Scientist: The target is ribosome maturation factor RimM from Alphaproteobacteria: MGPRVRVGVIVGVHGVRGAVRIKSFTEDPADIGFYSPVENEAGSIKYRLKVTGEVKGLVIATLDGIGDRDAAEALKGTELWVARERLPRLAEDEFLYSDLIGLVAEGVDGKRLGIVKAVADYGAGDVLDIKLEPKGDMMVPFTQASVPEVDIAGGRLVVVPPVYAPDENEEKSGGA
The starting antibody Fv, numbered sequentially along each chain, is: VH: DVQLQESGPSLVKPSQTLSLTCSVTGDSITSRKWSWIRKFPGNRLEYMGFVYWAVSPYYNPSLKSRISITRDTSKNQYYLDLNSVTTEDTATYYCANRPLKYWGQGTLVTVSA VL: DIVLTQSPATLSVTPGNSVSLSCRASQSVSYFLHWYQQKSHESPRLLIKYASNLMSGIPSRFSGSGSGTDFTLSINSVETEDFGMYFCQQVNYAPRTFGGGTKLEIK

Co-folded model of the target and the binder:
């Protein structure tokens, strides 16, 4: 229906009674329990989870219907998603660098340009490093002007390519 | 346990820059969003902004271009700079994580000639 | 900015009695409202997040309810350590804003 946001990933098992460890992307890692039930990426399965603990940014949670280690192990790698309207409208709280890597970069016309390869901050602000298709790289400041749309749920973002001086190639900028 | 402590001057002259440091122990500065909040005389609270490694810093529009919040991961510290202060910036300044669960003790900064 | 109006501004209560503190938002903030307690010479203390979720270590006599524009903090059987300031905060829209506070004092 509306846009959806990835709020966590099951990264491991915890104990022998079916608990899992979740890398949570919510403001407080434990908030993922507040948004229960959450869905898989396809929206085909709902998980009712209860947070039982937290260790260094990983959330420990139990899931309804998951009562042993083998069942929990089968869930490793499962991405956990919710509808965007269930989250605060504070959009700046939802972007993590790890969520940007792998997104399809599109031009304003919707044409696929490439894939976000890396995100870095070299002291002048955050920069997306985009691997262009069929070849090349493009570095784009991570600003509203240069990246007007980010759709993590749709796996894409829109870029406005930088304007180079007429006599320059599209190679990467050198170091300082 | 996460602990935060503010440090910096208690008195700043008008038109100068107010600079504060928050030292964080018990957690990495890169693991959370880290905020500055101030409390004016008369008990009014204002959320000033935050810093996080994964996004640009957020600043309350009421502070316009006067505010800067930065971090130093090697020292596990983050900082507040507030430029061109006036007596209206006299307040108790707190550092805190988000969702404002862990707070520093607060430091009163008086802006006076 | 979202304005949060807390009422009453001051609430006098005899220990043992129950009270309710009101926070009204100028527009809906869904469930994205927190409550804080601040005693004299102390930092604020997060009591309840997201309208009704009691933080670990907070006595069960505290509870929160409401959504949209109308929120309530309830204290069942007020104890002497409960006196102080109470603030609500909305966290749905930037900038995050606080209410003006309710002072809970001994009658």
């Amino acid at each position: 229906m509306g846009p959806r946001v990835r709020v966590g990933v099951i990264v491991g098992v915890h104990g022998v009674r079916g608990a899992v460890r979740i890398k949570s992307f919510t403001e407080d890692p434990a908030d993922i329990g507040f948004y229960s039930p959450v869905e898989n990426e396809a929206g085909s399965i709902k998980y009712r989870l209860k947070v039982t603990g937290e260790v260094k940014g990983l959330v420990i949670a139990t899931l309804d219907g998951i009562g042993d280690r083998d069942a929990a192990e089968a869930l490793k790698g499962t991405e956990l998603w919710v509808a965007r309207e269930r989250l605060p409208r504070l959009a700046e709280d939802e972007f993590l660098y790890s969520d940007l890597i792998g997104l399809v970069a599109e031009g304003v016309d919707g044409k696929r340009l490439g894939i976000v390869k890396a995100v870095a901050d070299y002291g002048a602000g955050d920069v997306l490093d985009i691997k262009l298709e069929p070849k090349g790289d493009m570095m784009v400041p991570f600003t509203q002007a240069s990246v007007p749309e980010v759709d993590i749920a749709g796996g894409r973002l829109v870029v406005v390519p930088p304007v180079y001086a007429p006599d320059e190639n599209e190679e990467k900028s050198g170091g300082a | 346990d996460v602990q935060l402590q503010e440090s910096g001057p208690s008195l700043v002259k008008p038109s100068q820059t107010l600079s504060l440091t928050c030292s964080v122990t018990g957690d990495s500065i890169t693991s959370r969003k880290w905020s500055w909040i101030r409390k004016f005389p008369g008990n009014r609270l204002e959320y000033m902004g935050f810093v996080y490694w994964a996004v640009s810093p957020y600043y309350n529009p009421s502070l316009k271009s006067r505010i800067s919040i930065t971090r130093d991961t090697s020292k596990n510290q983050y900082y507040l700079d507030l430029n061109s202060v006036t007596t209206e910036d006299t307040a108790t300044y707190y550092c805190a994580n988000r969702p404002l669960k862990y707070w520093g003790q607060g430091t009163l900064v008086t802006v006076s000639a | 900015d979202i304005v949060l109006t807390q009422s009453p501004a001051t609430l006098s209560v005899t220990p043992g009695n129950s009270v309710s503190l009101s926070c009204r938002a100028s527009q809906s903030v869904s469930y994205f409202l927190h409550w804080y307690q601040q005693k004299s010479h102390e930092s604020p203390r997060l009591l309840i997040k997201y309208a009704s979720n009691l933080m670990s270590g907070i006595p069960s006599r505290f509870s929160g309810s409401g959504s949209g524009t109308d929120f309530t903090l309830s204290i069942n059987s007020v104890e002497t350590e409960d006196f102080g300031m109470y603030f609500c905060q909305q966290v749905n829209y930037a900038p995050r804003t606080f209410g003006g506070g309710t002072k809970l004092e001994i009658k």

Colleague: All structures and binding changes here come from computational prediction, not lab measurement.

Scientist: What does light Val91→Phe do to complex formation?

Colleague: It is predicted to favour it, so this variant becomes the current lead. In CDR-L3, valine only grazes target Pro88 and Leu90, whereas phenylalanine rests against Pro88, probably filling the space better. The pose also shifts, letting heavy Lys101 pair with target Asp28 and light Tyr50 hydrogen-bond to target Tyr35.

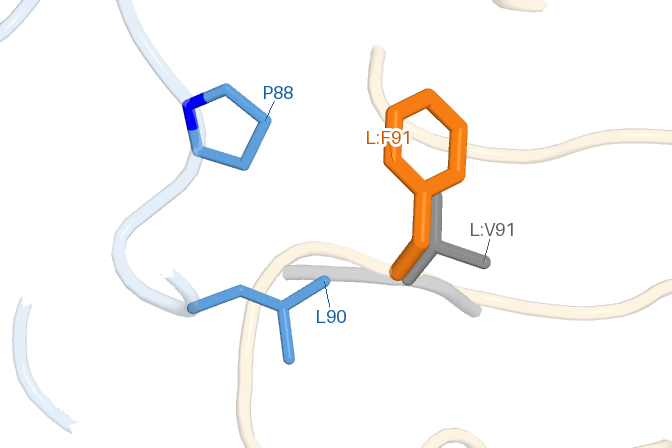
Light Val91→Phe beside target Pro88 and Leu90, with the old binder laid onto the new pose, the old side chain gray, the new one orange and target residues blue. Throughout, dashed lines are the polar contacts of just the one model drawn; the text follows the consensus of the predictions, so the two can differ.

Scientist: Do light Tyr50→Ser and Asn92→Leu together cost us any binding?

Colleague: Yes, the predicted loss is large, and the complex cannot be modelled reliably. In the current lead, light Tyr50 in CDR-L2 lies against target Asp31 and Phe34 and hydrogen-bonds to Asp31 and Tyr35. Light Asn92 bonds to the backbone of target Arg89 and Leu90. Serine lacks the ring's reach and leucine lacks a polar side chain, so either could contribute.

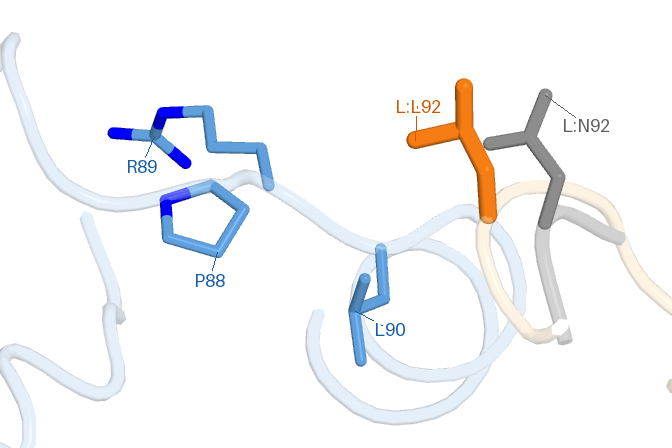
Light Asn92→Leu with target Pro88, Arg89 and Leu90.

Scientist: How do light Tyr31→Asp, Phe32→Gly and Arg96→Leu alter recognition?

Colleague: Predicted recognition worsens sharply, again without a trustworthy pose. In the current lead, light Tyr31 only brushes the target, but its CDR-L1 neighbour Phe32 covers target Leu87 and Pro88. Light Arg96 in CDR-L3 touches target Leu90 and forms a salt bridge with Glu94. Losing that ring's cover is a plausible cause, though the three effects can't be separated.

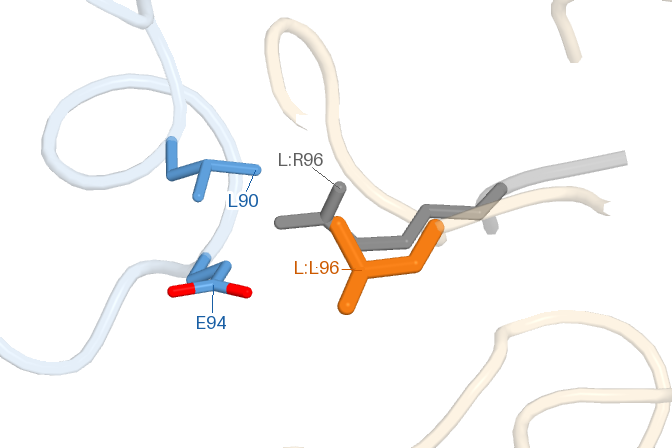
Light Arg96→Leu with target Leu90 and Glu94.

Scientist: Is the interaction likely to be reinforced by light Asn92→Leu alone?

Colleague: No, it is predicted to be undermined. The hydrogen bonds to the backbone of target Arg89 and Leu90 disappear, leaving leucine skimming Arg89 and Ala91 in a shifted pose. Leucine has the same backbone atoms, so its side chain presumably disturbs how the loops meet. The loss is smaller than with light Tyr50→Ser included, suggesting that mutation did its own damage.

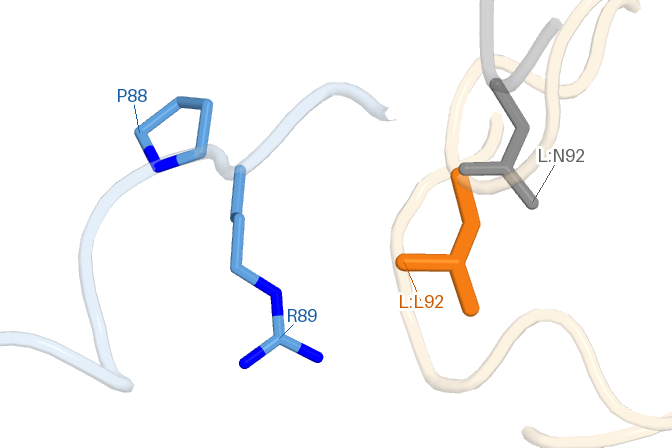
Light Asn92→Leu with target Pro88 and Arg89.

Scientist: Is binding gained or reduced with light Phe32→Tyr, Asn53→Lys and Asn92→Asp?

Colleague: Reduced, in the prediction. Light Tyr32 keeps the contact with target Leu87 and Pro88 and adds a hydrogen bond to the Arg86 backbone. Light Lys53 in CDR-L2 meets target Phe34, as asparagine did. Light Asp92 preserves the backbone bonds and adds a salt bridge to target Arg89. These contacts don't explain the decline.

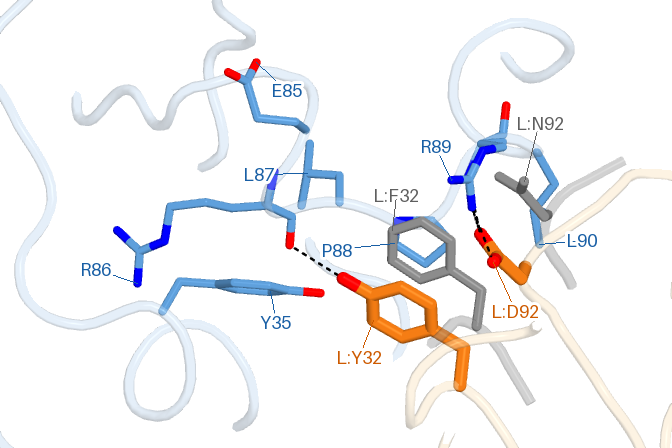
Light Asn92→Asp and Phe32→Tyr with target Tyr35 and the stretch from Glu85 to Leu90.

Scientist: Weaker or stronger with heavy Arg98→Asn?

Colleague: Neither; predicted binding is about the same, and the current lead stays. This CDR-H3 arginine forms salt bridges with target Glu27 and Glu94, while asparagine hydrogen-bonds to Glu27. The pose shifts, bringing heavy Phe50 and Tyr58 against target Glu92. The salt bridges seem dispensable, perhaps because those new contacts compensate.

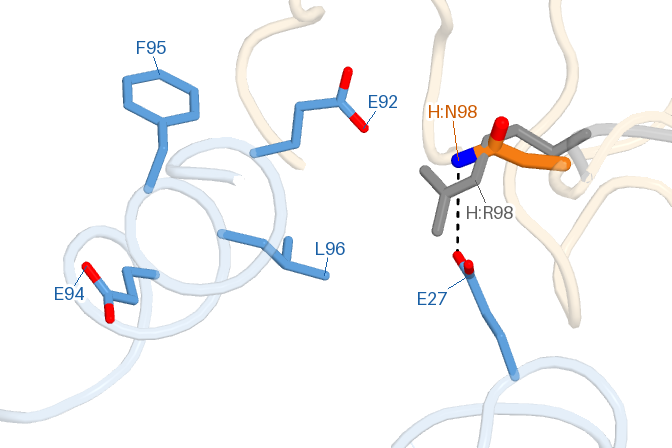
Heavy Arg98→Asn with target Glu27, Glu92, Glu94, Phe95 and Leu96.

Scientist: What is the forecast for complex formation with heavy Pro99→Gly and light Arg96→Val?

Colleague: It is predicted to be favoured, and both mutations enter the current lead. Heavy Pro99 in CDR-H3 leaned on target Glu27, and glycine now hydrogen-bonds to it through the backbone. Unlike proline, glycine has a backbone NH and is flexible, which may help. Light Val96 gives up the salt bridge to target Glu94 and scarcely reaches Leu90. Neither mutation can take sole credit, but light Arg96 appears replaceable.

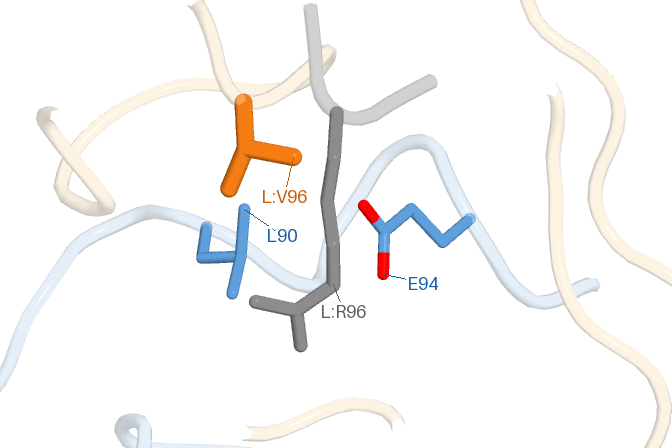
Light Arg96→Val with target Leu90 and Glu94.

Scientist: Do heavy Thr30→Glu, Phe50→Tyr and Arg98→Lys cost us anything?

Colleague: No, predicted binding improves, and all three join the current lead. In CDR-H1, threonine only grazed target Gln144, whereas glutamate lies against Thr143 and hydrogen-bonds to the Gln144 backbone. Heavy Arg71 in the framework also bonds to Gln144. In CDR-H2, heavy Tyr50 trades packing against target Glu94 for a hydrogen bond to Asp93. Heavy Lys98 loses arginine's salt bridge to Glu94 and just brushes Glu27. The new hydrogen bonds may together outweigh that loss.

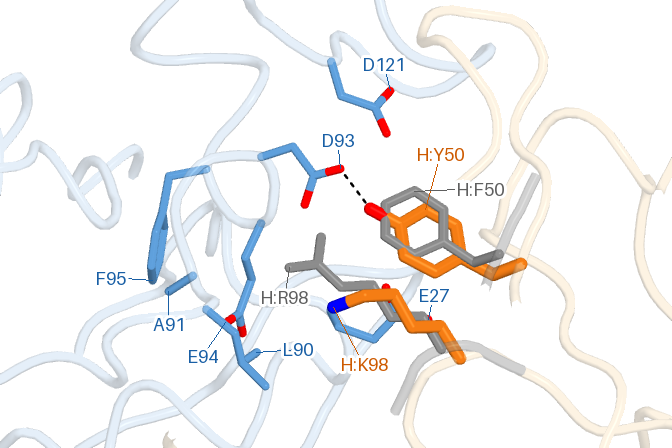
Heavy Arg98→Lys and Phe50→Tyr amid target residues including Glu27, Asp93 and Glu94.

Scientist: How does recognition change with heavy Tyr50→Pro and light Phe32→Tyr?

Colleague: It is predicted to become much worse. Proline loses the bond to target Asp93, makes no lasting target contact and may distort its strand. Heavy Tyr52 and Val55 also leave target Leu96. Light Tyr32 bonds to the backbone of target Arg86 and Leu87 but loses contact with Tyr35. Proline is a natural suspect, although both variants carrying light Tyr32 have fared worse.

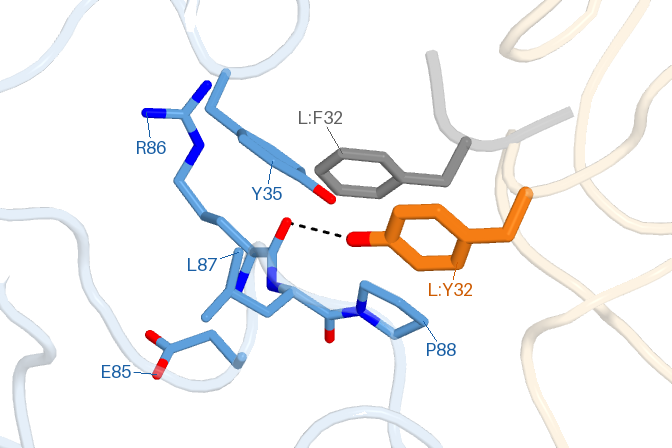
Light Phe32→Tyr with target Tyr35, Glu85, Arg86, Leu87 and Pro88.

Scientist: Would heavy Lys33→Arg, heavy Lys101→Arg and light Asn92→Asp reinforce the interaction?

Colleague: No, they are expected to leave it much as it is, so none is kept. Heavy Arg33 in CDR-H1 retains lysine's bond to the target Asp93 backbone and adds salt bridges to Glu27 and Asp93. Heavy Arg101 pairs with target Asp28, just as lysine did. Light Asp92 again keeps its backbone bonds and pairs with target Arg89. The cost of pulling charges out of water may cancel the extra attraction.

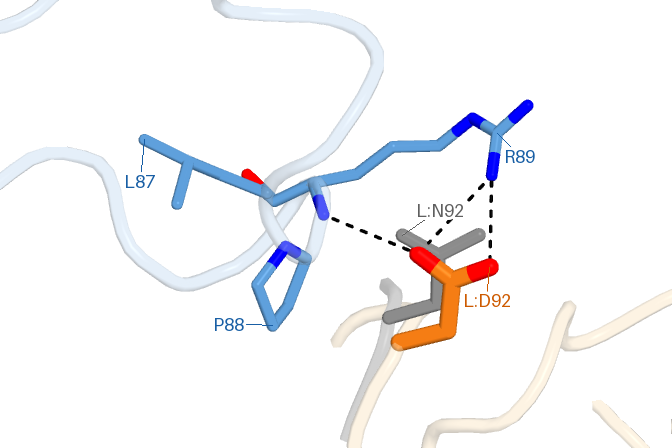
Light Asn92→Asp with target Leu87, Pro88 and Arg89.

Scientist: Do we gain or lose binding with light Lys49→Asn, Tyr50→Met and Ala94→Trp?

Colleague: The prediction is a large loss. Light Lys49, a framework residue, forms salt bridges with target Asp28 and Asp31 and touches Phe34; asparagine hardly reaches Asp31. Light Met50 still meets Asp31 and Phe34, but loses the packing and hydrogen bond with target Tyr35. Light Trp94 in CDR-L3 presses against target Leu90, which alanine only grazed. The lost contacts probably dominate, though the tryptophan's bulk could also hurt.

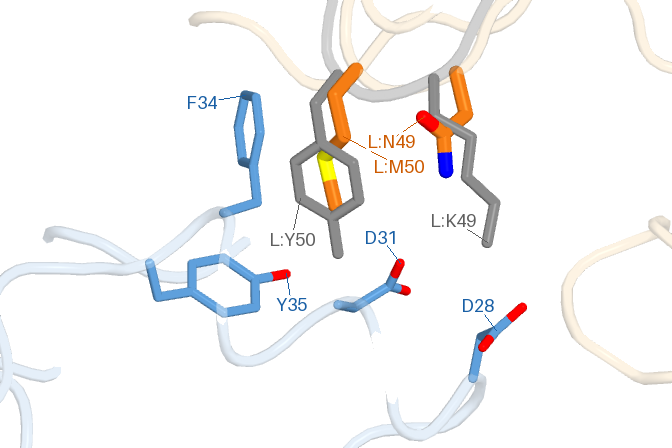
Light Tyr50→Met and Lys49→Asn with target Asp28, Asp31, Phe34 and Tyr35.

Scientist: Is the binder weaker or stronger with light Asn53→His and Tyr93→Gln?

Colleague: Neither, by prediction, so the current lead stands. Light His53 keeps the contact with target Phe34. In CDR-L3, light Tyr93 lies along target Arg89 and hydrogen-bonds to it, while glutamine only skims Arg89 and Leu90. Heavy Lys98 gains a salt bridge to target Glu94, so either that compensates or the tyrosine contributes little.

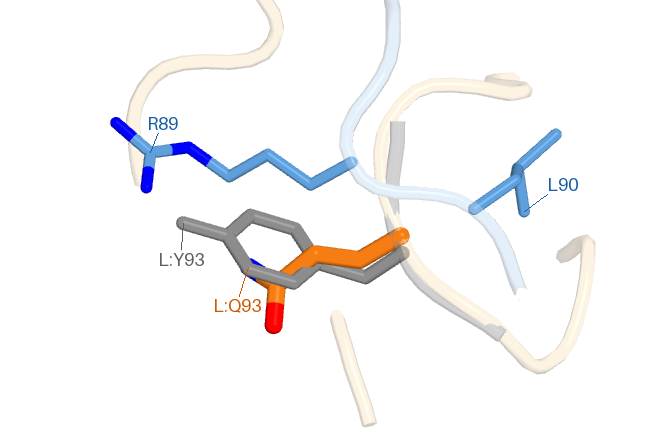
Light Tyr93→Gln with target Arg89 and Leu90.

Scientist: How should heavy Val55→Ile and Lys98→Arg affect complex formation?

Colleague: They are predicted to leave it essentially unaffected, and neither is retained. In CDR-H2, isoleucine keeps valine's contact with target Leu96 and extends to Asp93. Heavy Arg98 hydrogen-bonds to the target Leu90 backbone, where lysine only brushed Glu27. This fits the earlier picture of heavy 98 tolerating different polar side chains.

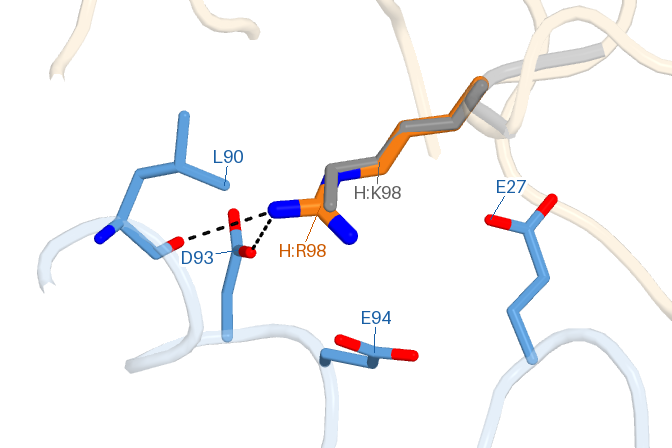
Heavy Lys98→Arg with target Glu27, Leu90, Asp93 and Glu94.

Scientist: Is there any binding cost to light Phe91→Tyr?

Colleague: Yes, predicted binding falls. Tyrosine keeps the contact with target Pro88, reaches Leu90 and hydrogen-bonds to Glu94, while heavy Lys98 gains salt bridges to target Asp93 and Glu94. However, light Tyr31 loses its bond to the target Phe34 backbone, and light Tyr50 no longer packs against target Tyr35. Accommodating the hydroxyl may loosen the light chain's fit on that helix.

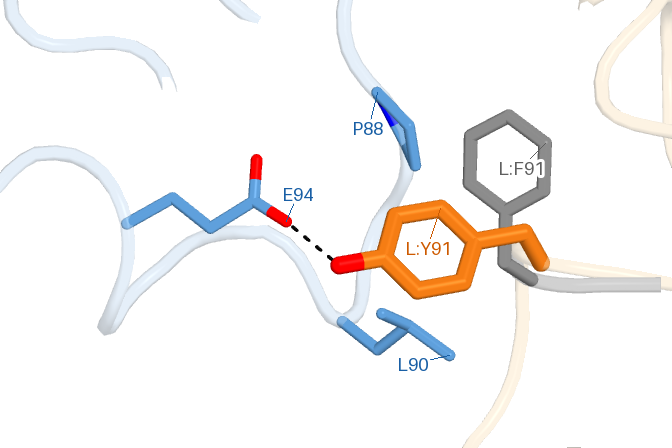
Light Phe91→Tyr with target Pro88, Leu90 and Glu94.

Scientist: What happens to recognition with heavy Tyr52→Phe and light Tyr93→Arg?

Colleague: Predicted recognition is about unchanged, so the current lead remains. Heavy Phe52 in CDR-H2 covers target Leu96 as tyrosine did, suggesting the hydroxyl is dispensable. Light Arg93 still lies against target Arg89, but loses the hydrogen bond and brings like charges close. Water may screen that repulsion.

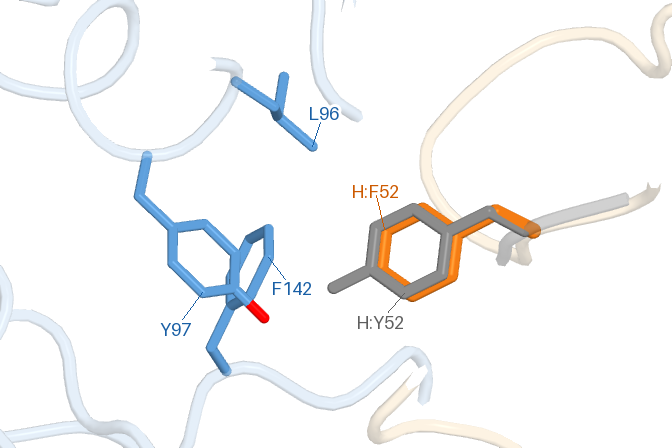
Heavy Tyr52→Phe with target Leu96, Tyr97 and Phe142.

Scientist: Which design comes out best overall?

Colleague: The current lead, carrying heavy Thr30→Glu, Phe50→Tyr, Arg98→Lys and Pro99→Gly with light Val91→Phe and Arg96→Val. It is predicted to bind far better than the starting design, with a confidently modelled interface.
Its sequence is: VH: DVQLQESGPSLVKPSQTLSLTCSVTGDSIESRKWSWIRKFPGNRLEYMGYVYWAVSPYYNPSLKSRISITRDTSKNQYYLDLNSVTTEDTATYYCANKGLKYWGQGTLVTVSA VL: DIVLTQSPATLSVTPGNSVSLSCRASQSVSYFLHWYQQKSHESPRLLIKYASNLMSGIPSRFSGSGSGTDFTLSINSVETEDFGMYFCQQFNYAPVTFGGGTKLEIK

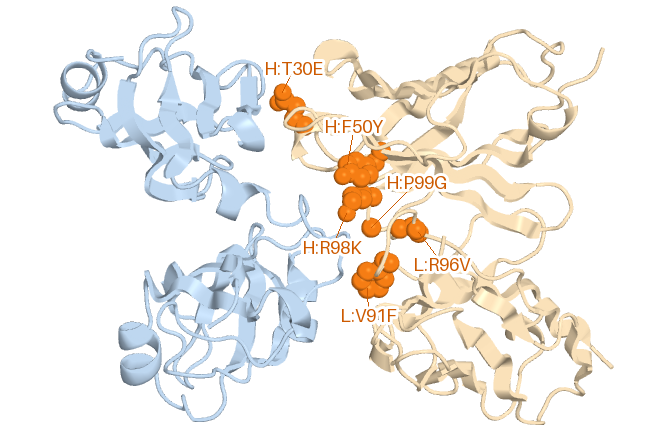
The final complex, with the target pale blue, the binder pale orange and side chains that differ from the start as orange spheres.

Scientist: So what does this target want from a binder?

Colleague: On the light chain, the predictions favour phenylalanine at 91 against target Pro88, and a small polar residue at 92, asparagine or aspartate, that preserves backbone pairing with target Arg89 and Leu90. They also support keeping light Phe32 over target Leu87 and Pro88, and light Lys49 and Tyr50 against the target's Asp28-to-Tyr35 region, though that evidence comes from combined mutations.

On the heavy chain, the favoured design has an aromatic at 52 and a branched hydrophobic residue at 55 against target Leu96, with Trp53 against target Phe142 and its neighbours. Heavy Glu30 and Arg71 hydrogen-bond to target Gln144, heavy Lys33 and Tyr50 bond to target Asp93, and heavy Lys101 pairs with target Asp28. Heavy Gly99 with light Val96 is favoured as a pair, while heavy 98 and light 93 look tolerant.

The predictions argue against light Leu92 and Tyr91, and against combinations that strip the rings from light 32 or 50, add a hydroxyl at light 32 or put proline at heavy 50. Extra salt bridges bring no dependable predicted gain, so preserving ring packing and backbone hydrogen bonds looks the better priority.